Mutations in a minibinder designed against a YdcF family protein

The target was a YdcF family protein from the Terrabacteria group.

Target sequence: MKVAVILGYRLNDDGTMAKRLVERLNLTLELIKELNPDRVILSGGVANPLAKVSEAQRMEEYLVAKGVNPASLIKEEQSLTTAQNARFSVPIAKALKADTIVVCSSIEHFTEYPYNIINYFRQEIGPDQITLMTYTKTTSTTRND

Starting binder sequence: MFEKIIKARRIKTGEIVFFKGDANDIFEMFDEKGNKLENLEYKMSKEDLILLIRKLGFEVLEN

Structure prediction before any mutation:
Amino acid sequence: MKVAVILGYRLNDDGTMAKRLVERLNLTLELIKELNPDRVILSGGVANPLAKVSEAQRMEEYLVAKGVNPASLIKEEQSLTTAQNARFSVPIAKALKADTIVVCSSIEHFTEYPYNIINYFRQEIGPDQITLMTYTKTTSTTRND
Amino acid sequence: MFEKIIKARRIKTGEIVFFKGDANDIFEMFDEKGNKLENLEYKMSKEDLILLIRKLGFEVLEN
């Protein structure tokens, strides 16, 4: 059982997705093609209260519009922080009996100070024998299509 | 296949490690004796992995 966790990003005040979140979702489309995960957890709640909608909801809408099977998607909508992304998504993956968790974000997010995504996920996995895989690609030149 | 290799040193301990990647850019970390370290895999370019491991406390010696 391979479960991907896609990390959200704060929505604009009008509820639209920031450019960085759209780029992560395009990366997610590549992840799905390359790794074919059994389930994809979309992790992010209402971190911007003005947006009035969860990051996970907007992420789901985008991926479904791009042809991703909605039955493969799971929204995690309680998270307001990156540490909470791991805290609330890892239990979902464990309940699915995941042997591999693939965490997807940009290289900038993986290298952010002072905390790091790898440590958050390792802490929530704990002693369980689950492989943690980090998935990213360097953002290419900015493209409008 | 072990076509891509990064030799690094863990800054806190001086331990020499090798990040070895296959043709699909899936890297794993090994000690000098070839034992896999940690239950971690990195699916990313060699260049991105270098950026990441420097933040994780490694000094790149050879790539």

All structures and effects on binding were computed, and none was tested experimentally.

The first candidate changed binder Leu51, a helix residue that only grazed target Thr111, to Ile. Predicted binding was essentially unchanged, and the starting design remained the running best. Ile51 packed against target Ile107, apparently to little benefit.

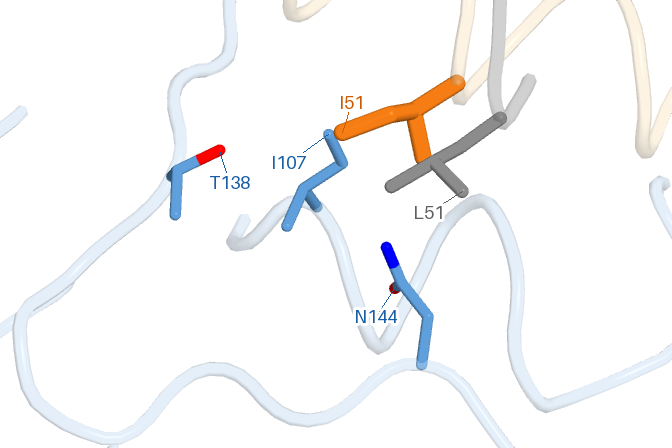
Leu51 to Ile, with the old side chain gray, the new one orange, and target Ile107, Thr138 and Asn144 blue. Dashes in these pictures mark polar contacts in a single prediction; the description keeps to bonds found in a majority of the models.

The next candidate combined Glu38 to Phe with Leu40 to Gly. Loop residue Glu38 had formed a salt bridge with target Arg122, and strand residue Leu40 had rested on target Ile118 and Leu132. Predicted affinity fell sharply. The binder could not be placed reliably, perhaps because it had lost both a charge pair and hydrophobic packing.

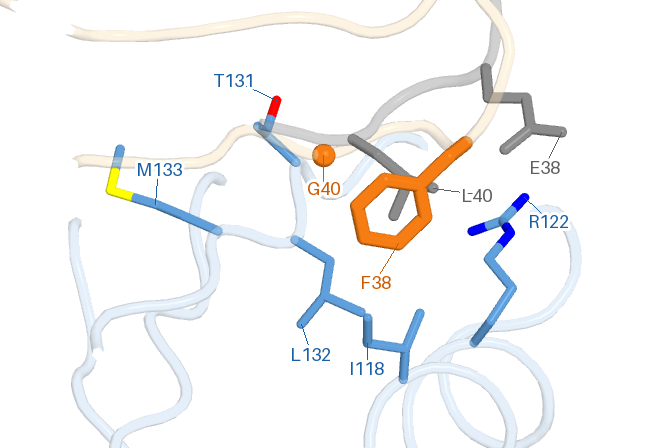
Glu38 to Phe and Leu40 to Gly, near target Ile118, Arg122 and Leu132.

Binder Leu52, which packed from the helix against target Phe110 and Ile118, was mutated to Tyr. This candidate was far inferior by the score. No dependable binding arrangement emerged, suggesting that the large phenolic ring fitted this hydrophobic patch poorly.

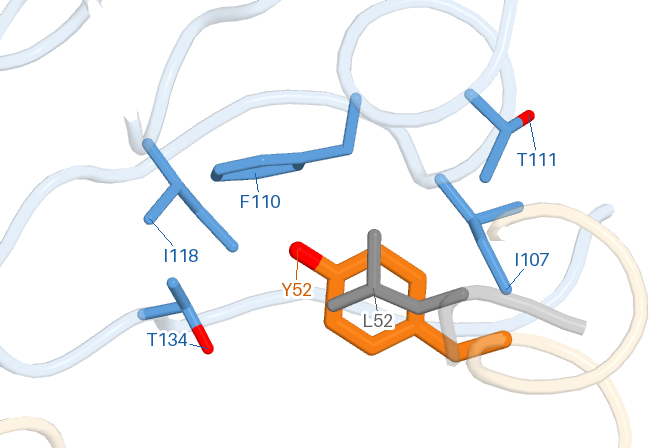
Leu52 to Tyr, near target Phe110, Thr111 and Ile118.

Glu41 to Gln altered a strand residue that lay against target Thr131 and Met133 and formed backbone hydrogen bonds with target Leu132 and Thr134. Predicted binding improved, and this became the running best. Gln41 kept the same contacts, while binder Leu40 lost its packing against target Ile118 and binder Asp48 lost a hydrogen bond to target Thr138. The contacts did not explain the gain, although a neutral amide may be easier to bury partly than a carboxylate.

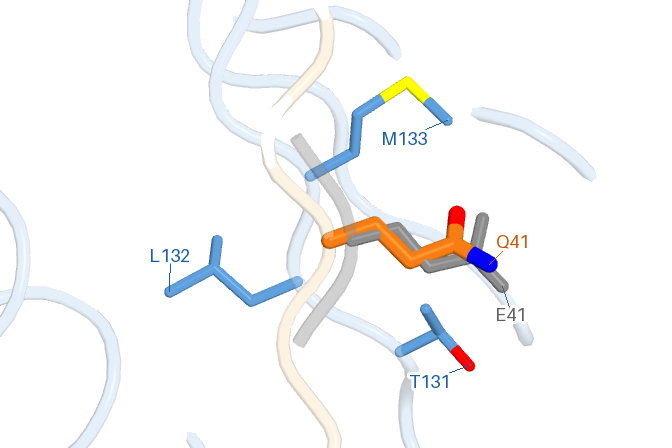
Glu41 to Gln, beside target Thr131, Leu132 and Met133.

With Gln41 retained, binder Leu52, now against target Phe110 and Thr111, was changed to Thr. The modelled interface deteriorated greatly. Thr52 only brushed target Ile107, Thr111 and Ile118, and was probably too short to fill the site, even though binder Leu40 and Tyr42 gained packing against target Ile118.

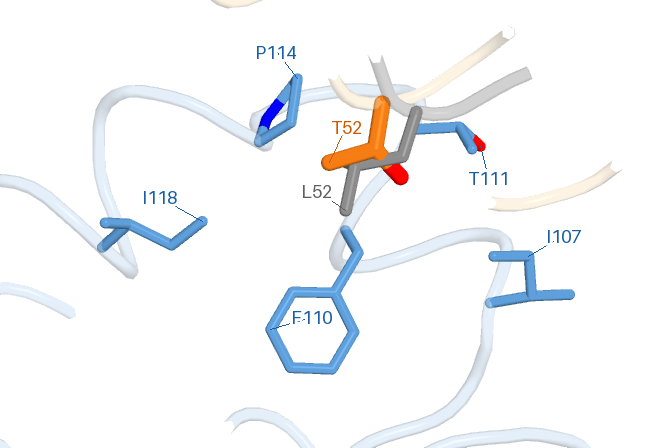
Leu52 to Thr, near target Ile107, Phe110, Thr111 and Ile118.

The same leucine, contacting target Phe110 and Thr111, was next replaced by Gln. The candidate was predicted to bind more weakly. Gln52 held on to target Thr111 but not Phe110, suggesting that a polar amide substituted poorly for leucine beside the aromatic ring.

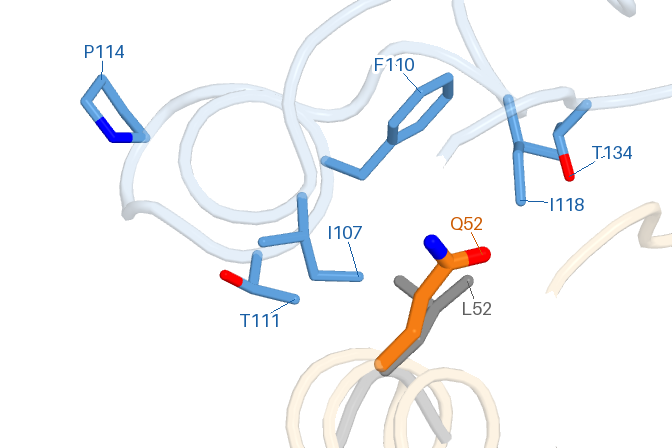
Leu52 to Gln, near target Phe110, Thr111 and Ile118.

Asp25 to Leu, at a strand position with no persistent target contact, was paired with Leu52 to Ser, at the site facing target Phe110 and Thr111. Predicted binding was greatly reduced. Leu25 reached target Thr138, but Ser52 scarcely met target Phe110, Thr111 and Ile118. Lost packing at position 52 was a plausible cause, though the mutations were not separated.

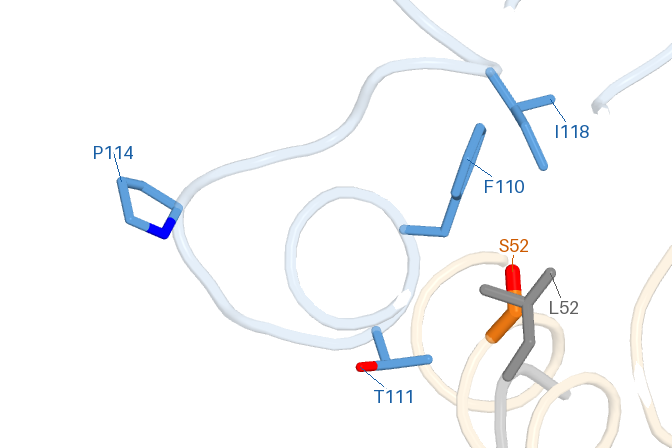
Leu52 to Ser, near target Phe110, Thr111 and Ile118.

Another candidate carried Glu38 to Arg and Leu51 to Asp, replacing the partner of target Arg122 and a residue lightly touching target Thr111. Predicted affinity fell steeply. The binder's placement was uncertain; repulsion between the arginines or a new charge near the hydrophobic patch could have contributed.

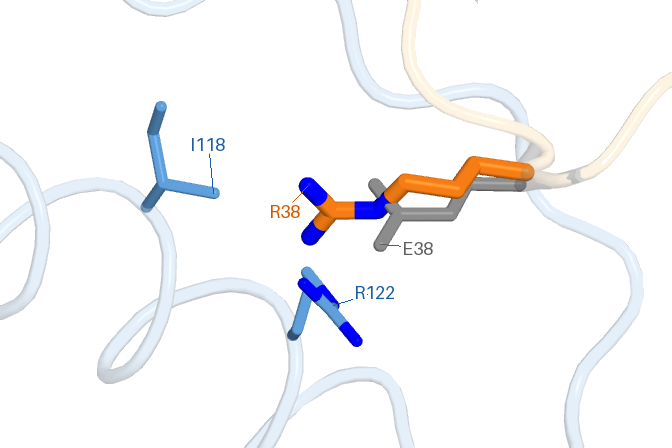
Glu38 to Arg, superimposed on the earlier design's pose, with target Ile118 and Arg122.

Binder Glu47, a helix residue without a lasting target contact, was changed to Gln. Predicted binding stayed about the same, and the mutation was not kept. Gln47 also failed to engage the target, so its charge probably mattered little.

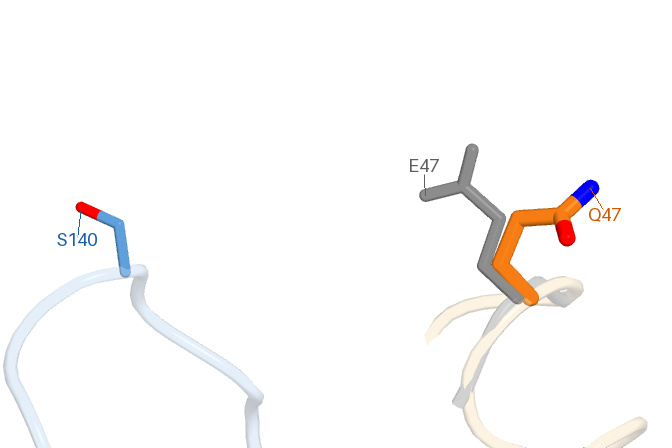
Glu47 to Gln, with target Ser140.

Glu38 to Thr replaced the binder's salt-bridge partner for target Arg122. Predicted binding was reduced. The binder adopted a different pose, in which Thr38 hydrogen-bonded to target Glu34, suggesting that the acidic side chain had helped set its orientation.

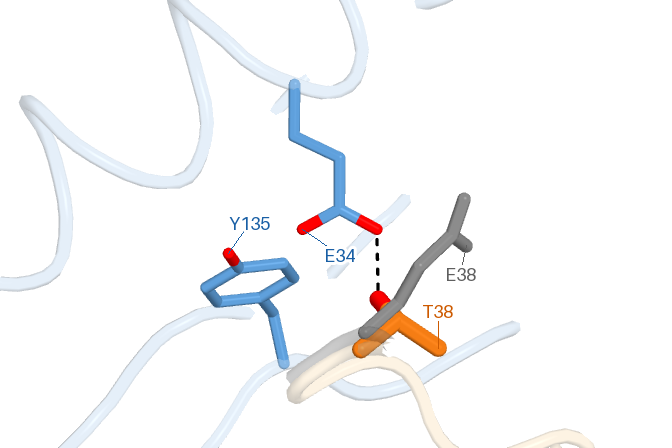
Glu38 to Thr, with the old binder superimposed on the new pose, near target Glu34 and Tyr135.

Binder Leu56, which leaned from the helix onto target Ile118, was mutated to Gln. Predicted affinity rose, and Gln56 joined Gln41 in the running best. The new residue only skimmed target Phe110, Asn116 and Ile118. Binder Leu40 regained target Ile118 and binder Asp48 added contacts with target Thr138, while binder Leu52 lost target Thr111. An amide may have suited the partly polar surroundings, or the benefit may have been indirect.

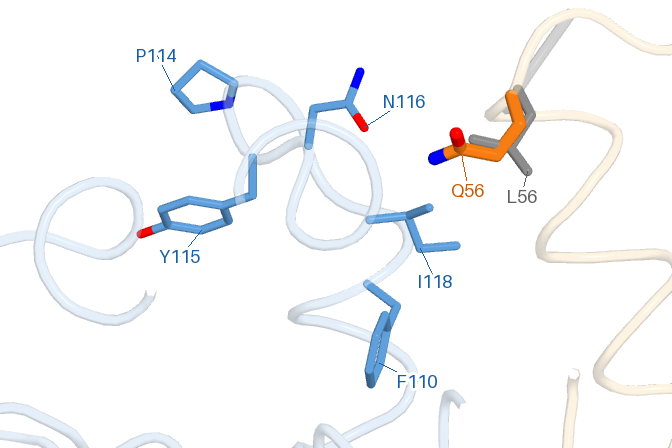
Leu56 to Gln, near target Phe110, Asn116 and Ile118.

Tyr42 to Lys was then combined with Lys55 to Tyr. Strand residue Tyr42 had lightly touched target Ile118 and Thr134, and helix residue Lys55 had packed against target Thr111. The candidate was predicted to bind far more weakly. Without a reliable model of the complex, the contacts could not identify which mutation was responsible.

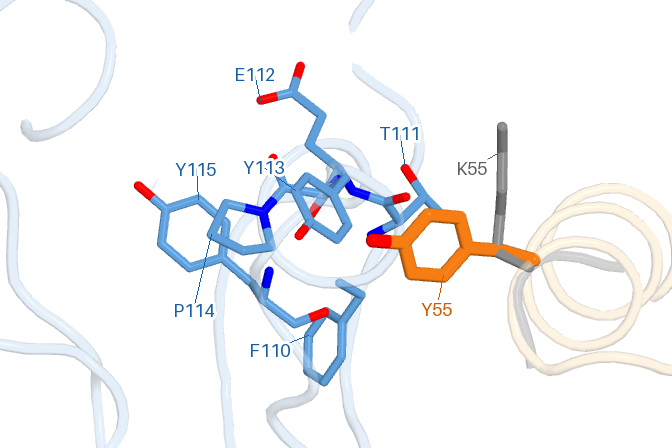
Lys55 to Tyr, superimposed on the earlier design's pose, with target Phe110 through Tyr115.

Gln41 to Lys and Leu52 to Phe altered the binder residues lying against target Thr131 and Met133, and against target Phe110, respectively. The modelled interface deteriorated. Lys41 preserved the strand contacts, and Phe52 spread across target Phe110, Thr111, Ile118 and Thr136. Broader contact was thus insufficient, and either the added charge or the ring's bulk may have been costly.

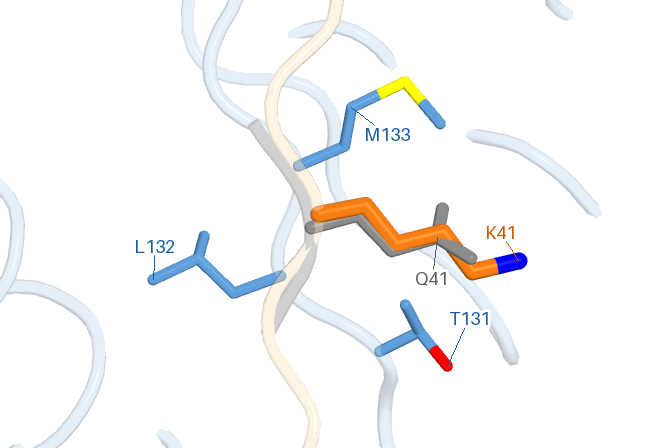
Gln41 to Lys, beside target Thr131, Leu132 and Met133.

The next candidate paired Glu38 to Asp with Tyr42 to Phe. In the running best, Glu38 no longer held a stable target contact, and Tyr42 grazed target Ile118 and Thr134. The candidate was superior by the score, and both mutations were carried forward. Asp38 restored the salt bridge with target Arg122, while Phe42 kept the same faint contacts. Binder Asn39 shifted from target Thr131 to Gln129, binder Leu40 shifted from target Ile118 to Arg122, and binder Leu52 gained target Ile118. The salt bridge offered a plausible explanation, but neither mutation was tested alone.

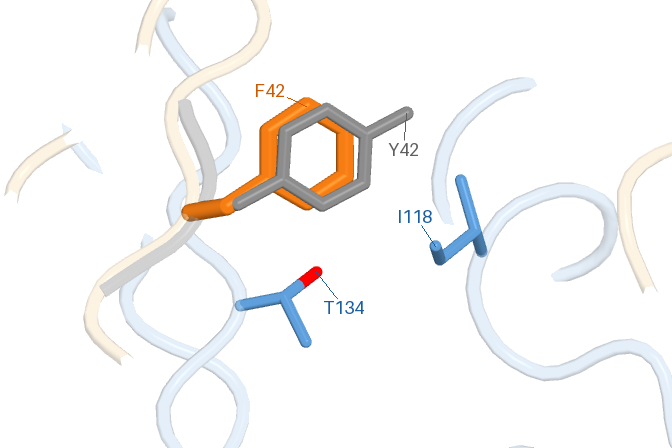
Tyr42 to Phe, near target Ile118 and Thr134.

Binder Leu40, now resting on target Arg122 and Leu132, was changed to Ile. Predicted affinity fell. Ile40 kept target Leu132 but exchanged Arg122 for Ile118, and binder Asn39 returned from target Gln129 to Thr131. Branching closer to the backbone may have disturbed the local fit.

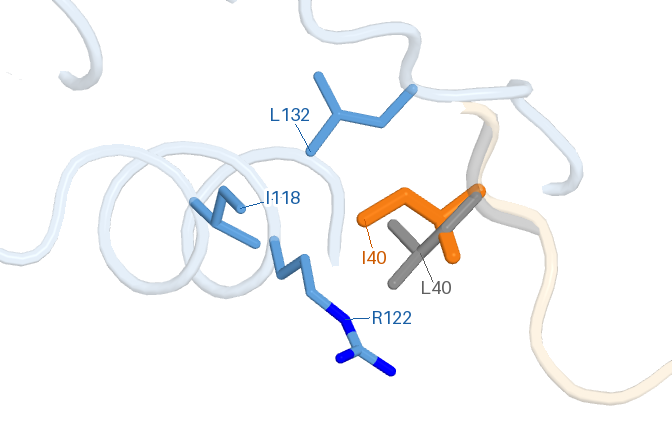
Leu40 to Ile, near target Ile118, Arg122 and Leu132.

Phe42 to Tyr was tried together with Gln56 to Ala. Phe42 had brushed target Ile118 and Thr134, while Gln56 by now hydrogen-bonded to target Asn116 and packed against target Ile118. Predicted binding was much reduced. Tyr42 made the same light contacts, Ala56 made no lasting ones, and binder Leu40 moved from target Arg122 to Ile118. Losing the glutamine's interactions probably mattered, although the restored hydroxyl could also have contributed.

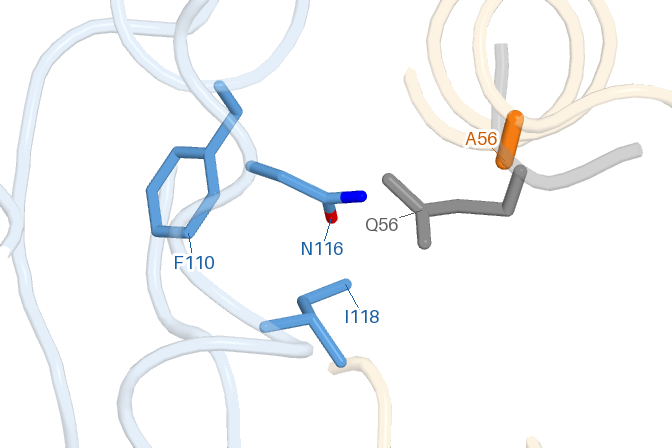
Gln56 to Ala, near target Phe110, Asn116 and Ile118.

Binder Gln41, lying over target Thr131 and Met133, was mutated to Trp. The modelled interface deteriorated markedly. Trp41 retained that packing and the backbone pairing, but binder Ile26 lost target Met133 and binder Leu40 traded target Arg122 for Ile118. The bulky indole may have displaced its neighbours.

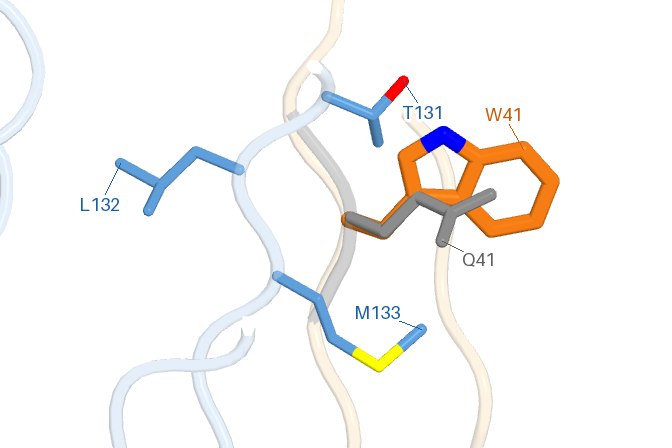
Gln41 to Trp, beside target Thr131, Leu132 and Met133.

Leu40 to Trp enlarged the binder residue contacting target Arg122 and Leu132. This candidate was inferior by the score. Trp40 lay against target Ile118 and Leu132, and binder Asp48 lost its packing against target Thr138. As with Ile, the contact with target Arg122 disappeared, suggesting that leucine's shape mattered beyond its hydrophobicity.

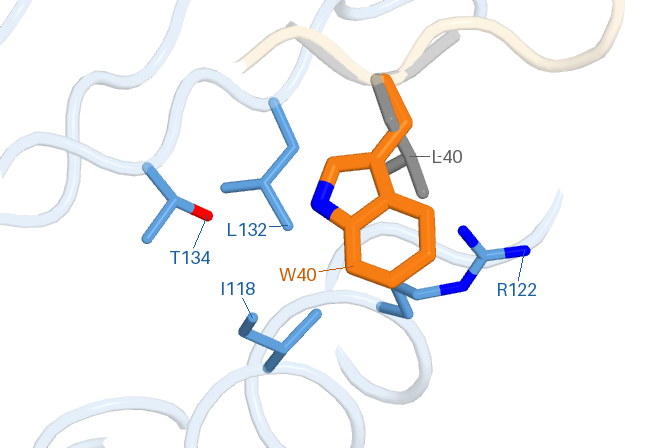
Leu40 to Trp, near target Ile118, Arg122 and Leu132.

The best design overall carried Glu38 to Asp, Glu41 to Gln, Tyr42 to Phe and Leu56 to Gln. It was predicted to bind far more tightly than the starting design, with a confidently modelled interface.

Final binder sequence: MFEKIIKARRIKTGEIVFFKGDANDIFEMFDEKGNKLDNLQFKMSKEDLILLIRKQGFEVLEN

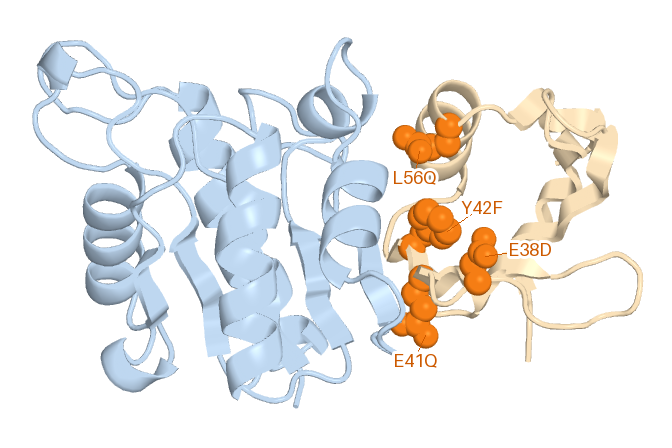
The final complex, with the target pale blue, the binder pale orange and the mutated side chains as orange spheres.

The predictions favored a binder whose Asn39, Gln41 and Lys43 paired through the backbone with target Leu132, Thr134 and Thr136. Along this stretch of the binder they preferred an acid at position 38 for target Arg122, leucine at 40 and neutral glutamine at 41, with phenylalanine accepted at 42. On the helix they favored Leu52 against target Phe110 and Ile118, and Gln56 reaching target Asn116, while positions 47 and 51 tolerated conservative mutations. Binder Ile26, Lys43, Met44, Asp48 and Lys55 engaged target Met133, Glu34, Thr136, Thr138 and Thr111, respectively, but were never varied alone. The predictions disfavored losing the acid at binder position 38, Ile or Trp at 40, Trp at 41, and small, polar or aromatic replacements at 52, as well as the double mutants containing Gly40, Lys42 or Ala56.